The target is a bacterial lactoylglutathione lyase, an enzyme that helps cells dispose of toxic methylglyoxal, and the binder is a nanobody. Every structure and binding outcome described here comes from a prediction model, and none has been measured.

Target sequence: MIKGIHHISMKCGMAEELAKVREFYIELLGLKVIREWAEGMMIDTGNGLLEIFTNGDGTHCLGAIRHMALLTDDVDEIAAKVKAAGYEVFIEPNDKVIASNPPYPIRMAFCYGPLGEQVEFFMER

Starting nanobody: QVQLVESGGGLVQAGGSLRLSCAVSGRTVSSFSMGWFRQAPGKEREFVAGITAISGKTYVADSAKGRFTISRDNAKNSVYLQMDSLKPEDTALYYCAANVILGLTLAGFKKGMDYWGQGTQVTVSS

Here is the predicted structure of the unmutated complex.
Amino acid sequence: MIKGIHHISMKCGMAEELAKVREFYIELLGLKVIREWAEGMMIDTGNGLLEIFTNGDGTHCLGAIRHMALLTDDVDEIAAKVKAAGYEVFIEPNDKVIASNPPYPIRMAFCYGPLGEQVEFFMER
Amino acid sequence: QVQLVESGGGLVQAGGSLRLSCAVSGRTVSSFSMGWFRQAPGKEREFVAGITAISGKTYVADSAKGRFTISRDNAKNSVYLQMDSLKPEDTALYYCAANVILGLTLAGFKKGMDYWGQGTQVTVSS
């Protein structure tokens, strides 16, 4: 029986990238490292882990997984925080209604994370 | 090993033009948001222009707007700074710099860069 997402994994290719990952996910977003070893770490998002390896080749390609969405209670605050720290917000905070049945009203924003990953900040209305 | 090597500096009269080049080695230039900075004697290094890796968005400092243009040539693994309408106050050592954050904001360029070149001197005479 599948019980949920345990983790999503990304790789750093350079020490500078790892420093930006720590800045973004730990310092700015306030997430906590729950596991660390010689080649990586796991960061707790509250409902699943982000796994970071340090043995990447430095290439960061767009794939079928487009983005990850992080649940937050204040999309505007977190988007402003990452922008001020130097991370581009490419979709500013805005309200949307996903046209499901029933409709699903949300607020969201998108930024580029330290490895070029697309990160959505997501709030239910 | 990431290396940045600037070239194209020199002596030019006010009103003239220069084109600076920054050759990137060790990695493809598209791995970085790239910037140009300058430092005049006795002053702090300041941001001049930047181009992001992920979207190619550009930023130019207010002192250089309308006069300087940054561009990137992936085939030559290089970044350029076209400097037009040069003034004596543009006299400085110009540095190429790289940041691994692919979507860097203006605040990010000003906060700091991960790799630096050794600089190329630009001297503008009146």

Residues are numbered sequentially along each chain, without an antibody numbering scheme. The site on the target includes a charged helical patch (E16, E17 and K20) with M14 just before it, the end of another helix and its following loop (K83 to E88), a loop carrying G58 and H60, and the strand residues Y112 and G116.

The starting nanobody reaches this surface mostly through CDR3, helped by R27 in CDR1 and I54 in CDR2. Each variant is built on the best design so far, called the baseline, and its swaps are kept only if it ranks better.

The first variant, V100K in CDR3, is predicted to bind far more weakly. The binder's V100 nestles among the target's M14, E16, E17 and K20, and with lysine there the model cannot place the nanobody reliably. Two nearby glutamates might seem to invite a positive charge, but a long side chain may not fit this spot, and it could also repel the target's K20.

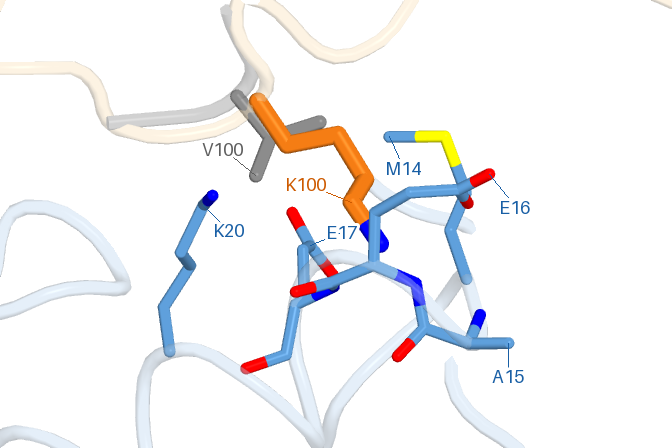
V100K laid onto the earlier design's pose, with the old side chain in gray, the new one in orange, and target residues M14, A15, E16, E17 and K20 in blue. Dashes in these pictures mark polar contacts in a single prediction; only those that persist from model to model count as bonds in the text.

Y115Q, at the end of CDR3, is predicted to be neutral. The tyrosine lies against the target's M14 and E16 and hydrogen-bonds to E16. Glutamine gives up the packing but keeps the bond, which suggests that the ring contributes little. With nothing gained, the baseline keeps its tyrosine.

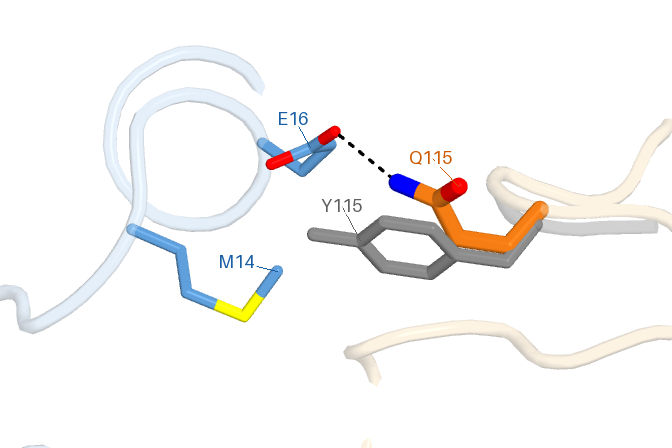
Y115Q beside the target's M14 and E16.

Pairing T52N in CDR2 with V100T is expected to enhance affinity. The binder's T52 has no consistent contact, whereas N52 hydrogen-bonds to the target's E88. T100 has much the same shape as valine and still touches M14 and E17, but it leaves E16, and its hydroxyl bonds to K20. Elsewhere, the binder's N99 also bonds to K20 and its K111 settles against A85, while its T105 loses touch with Y87.

Both swaps offer a polar partner to a charged target residue, so either could be responsible. They enter the baseline together.

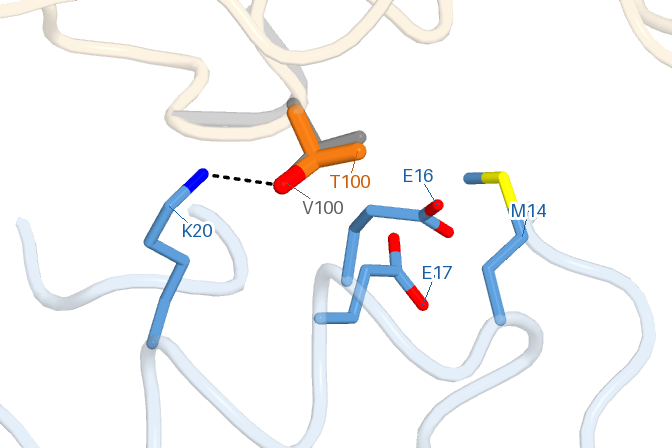
V100T among the target's M14, E16, E17 and K20.

T105R, in CDR3, ranks worse. The binder's T105 holds the target's G86 through both a backbone-to-backbone hydrogen bond and a side-chain bond to that glycine's backbone, and it rests on G86 and E88. Arginine keeps the backbone pairing, bonds to the backbone of K83 and lies along K83, G86 and Y87. However, it loses the side-chain bond to G86 and the contact with E88. The short threonine's close fit seems to be worth more than arginine's reach.

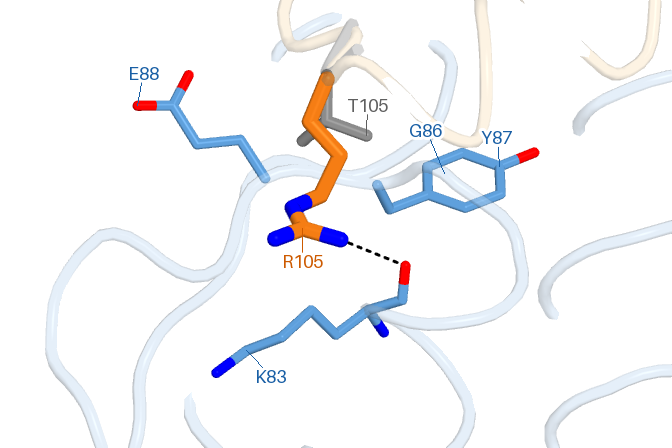
T105R with the target's K83, G86, Y87 and E88.

A variant with two CDR3 swaps, L102F and G108S, is predicted to be strongly deleterious. In the baseline, L102 sits against the target's H60 and G116, and G108 only grazes G86. The variant yields no trustworthy pose, so there are no new contacts to inspect. A rigid ring might fit poorly at 102, or the loop might need glycine's flexibility at 108, and this pair cannot tell us which.

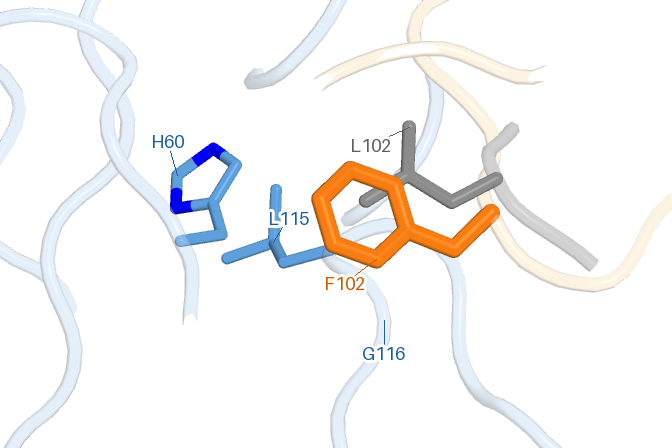
L102F near the target's H60, L115 and G116.

L102S, on its own, ranks about the same as the baseline and is not kept. Serine loses leucine's contact with the target's H60 and only brushes G116. Meanwhile, the binder's K111 gains a salt bridge to E23, and its R27 loses a hydrogen bond to the G13 backbone. Leucine's hydrophobic packing appears to be dispensable, although those other shifts could mask a small effect.

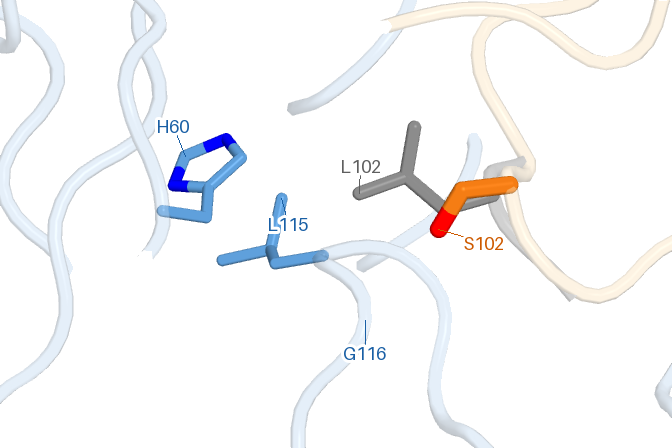
L102S near the target's H60, L115 and G116.

Farther along CDR3, A107N is expected to leave affinity essentially unchanged. The alanine skims the target's K83, A84 and G86. Asparagine makes a hydrogen bond to the backbone of A84, but the binder's T100 loses its bond to K20. The two effects may cancel, or the new bond may simply replace one to water. Alanine stays.

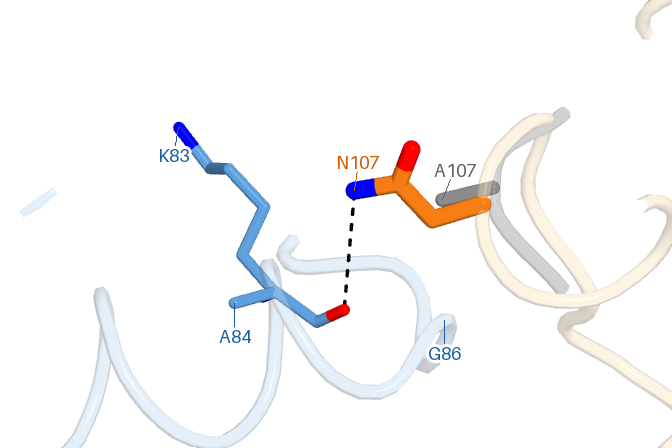
A107N beside the target's K83, A84 and G86.

With A107V at the same position, the nanobody is predicted to bind more tightly. Valine turns alanine's glancing touch into firm contact with the target's G86, with no other contacts gained or lost. Glycine has no side chain, so its backbone offers an open surface that a compact hydrophobic group can cover. That plausibly explains the gain, and V107 joins the baseline.

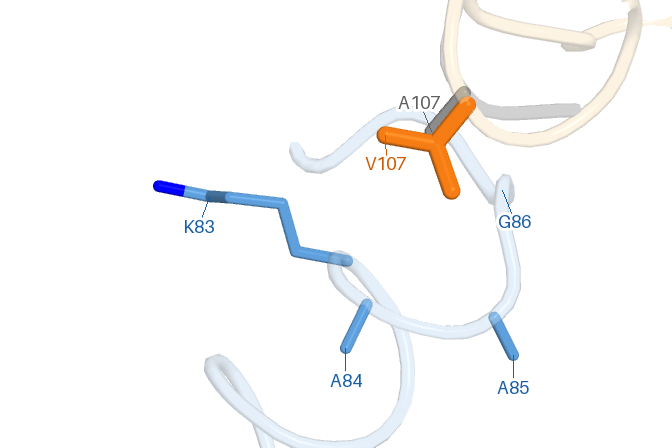
A107V with the target's K83, A84, A85 and G86.

Combining S31L in CDR1 with T105E ranks far worse. Residue 31 hardly reaches the target's G58 as either serine or leucine. E105 keeps the backbone pairing with G86 and still rests on G86 and E88, but it loses threonine's side-chain bond and puts a negative charge near the target's negative E88.

Other contacts shift too. The binder's R27 leaves the G13 backbone for a salt bridge with E17 and a bond to the G58 backbone, and its F32 and T100 both come off M14. Repulsion at 105 is a reasonable suspect, especially as arginine also loses the G86 side-chain bond and fares poorly, but S31L could be disturbing CDR1 as well.

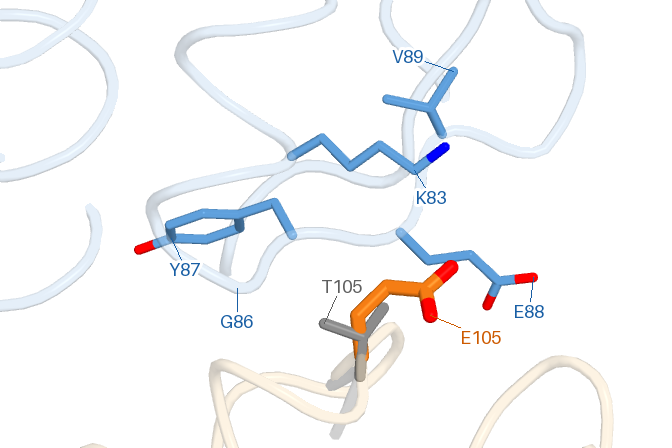
T105E with the target's K83, G86, Y87, E88 and V89.

I101L, in CDR3, is expected to reduce affinity. The isoleucine packs against the target's K20 and Y87. Leucine keeps both contacts and adds P114, while the binder's T105 stops packing on G86. The contacts do not clearly explain the loss. One possibility is that isoleucine, which branches closer to the backbone, holds the loop in a better shape.

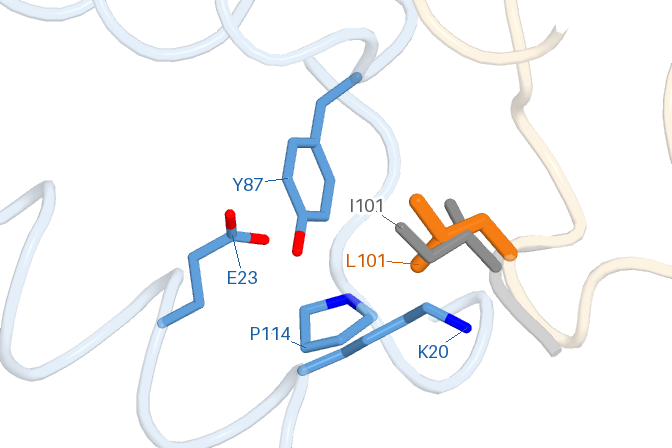
I101L among the target's K20, E23, Y87 and P114.

L102R is predicted to be beneficial. Where leucine touches the target's H60 and G116, arginine forms a salt bridge with E17, hydrogen-bonds to H60 and the G58 backbone, and still packs against H60. The binder's K111 also picks up a bond to the A84 backbone.

This suggests why trimming leucine to serine matters so little: the opportunity here is largely polar, and it takes a long, flexible side chain with several hydrogen-bond donors to use it. R102 is carried forward.

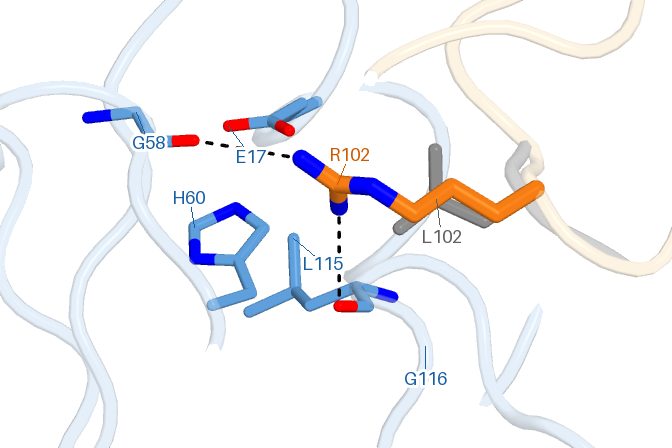
L102R with the target's E17, G58, H60, L115 and G116.

Next door, G103M is predicted to bind much more weakly. The binder's G103 pairs its backbone with that of the target's E88. Methionine preserves the bond and adds packing on E88 and Y112, but the binder's I54 loses its own contact with Y112, and its K111 loses the bond to A84. The new side chain may be displacing I54 or straining a loop that relies on glycine.

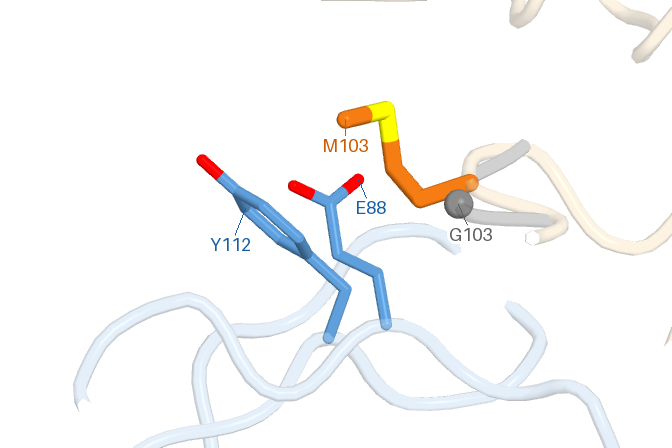
G103M beside the target's E88 and Y112.

Y115K makes no appreciable difference to predicted affinity and is left out. Lysine replaces tyrosine's packing and hydrogen bond with a salt bridge to the target's E16. The binder's V2 gains contact with M14, while its K111 loses the bond to A84. Tyrosine, glutamine and lysine all offer E16 a polar partner, and they appear to serve about equally well.

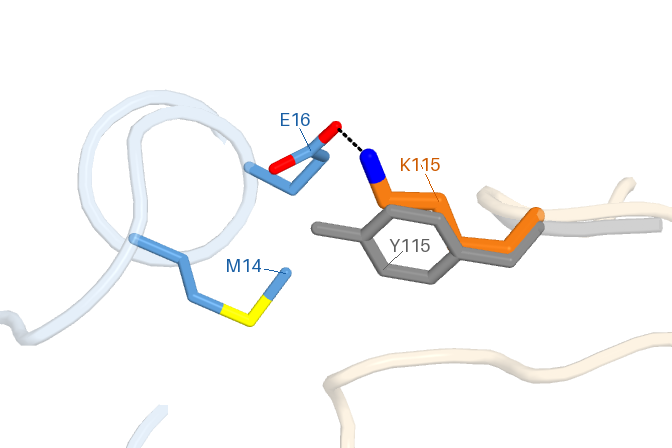
Y115K beside the target's M14 and E16.

Together, I101T and V107K are predicted to be deleterious. T101 stays on the target's Y87 but exchanges isoleucine's packing on K20 for a hydrogen bond. K107 touches A84 instead of G86, and the binder's K111 moves its backbone-directed bond from A84 to A85. Each swap removes a hydrophobic contact at a position that other variants show to be sensitive, so the blame cannot be assigned to either one.

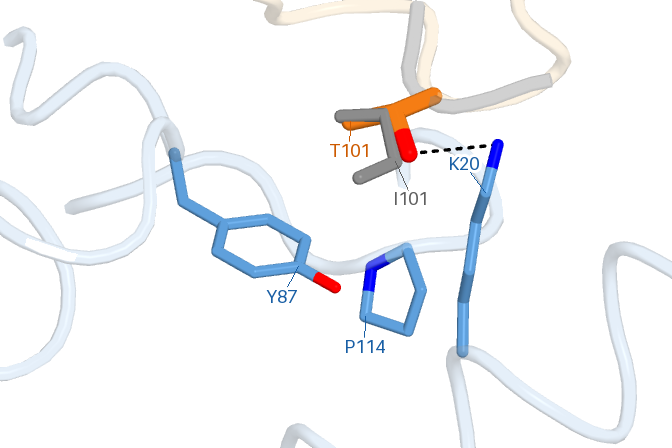
I101T with the target's K20, Y87 and P114.

G103L is expected to reduce affinity sharply. Leucine touches the target's Y112 but loses glycine's backbone bond to E88. The binder's N52 also lets go of E88, its I54 of Y112 and its K111 of A84. New contacts from T100 to E16 and from I101 to P114 evidently do not compensate. Methionine fares badly even with the backbone bond intact, so the shared problem is probably the bulk of a side chain here.

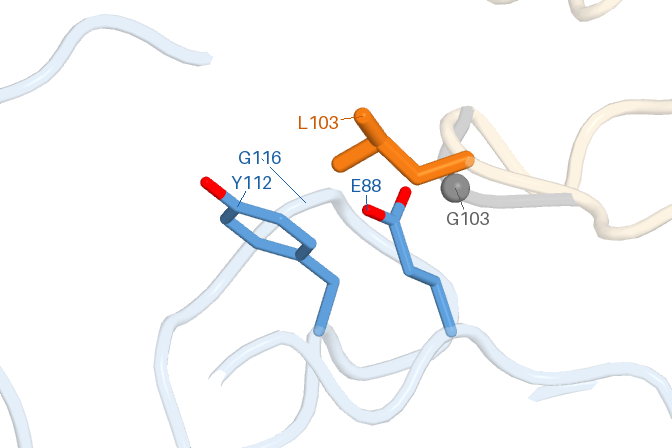
G103L with the target's E88, Y112 and G116.

The best design overall carries T52N, V100T, L102R and A107V. It is predicted to bind far more tightly than the starting nanobody, with a confidently modelled interface.

Final nanobody: QVQLVESGGGLVQAGGSLRLSCAVSGRTVSSFSMGWFRQAPGKEREFVAGINAISGKTYVADSAKGRFTISRDNAKNSVYLQMDSLKPEDTALYYCAANTIRGLTLVGFKKGMDYWGQGTQVTVSS

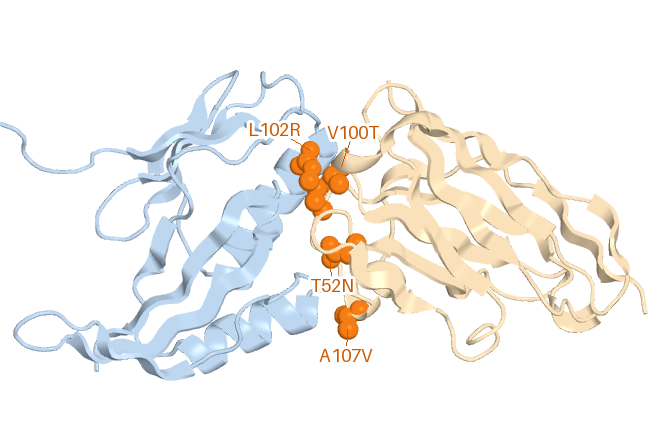
The whole final complex, with the target in pale blue, the binder in pale orange, and the side chains that differ from the start as orange spheres.

For this target, the predictions favor a CDR3 that follows the G86 to E88 loop closely. On the binder, that means glycine at 103 for backbone pairing with E88, threonine at 105 for its bonds to G86, and a compact valine at 107 to cover G86. Isoleucine is preferred at 101, against K20 and Y87.

Around that core, the predictions favor well-placed polar groups. The clearest is arginine at 102, reaching the target's E17, G58 and H60. A small threonine at 100, against M14 and E17, and asparagine at 52, bonding to E88, are supported as a pair. Position 115 accepts several partners for E16.

The changes to avoid are bulky side chains at 103, lysine at 100, leucine at 101 and arginine at 105. Glutamate at 105, threonine at 101, lysine at 107 and phenylalanine at 102 are suspect, though each is seen only alongside another swap. A new contact is a poor guide on its own here, since several variants gain one while losing others that appear to matter more.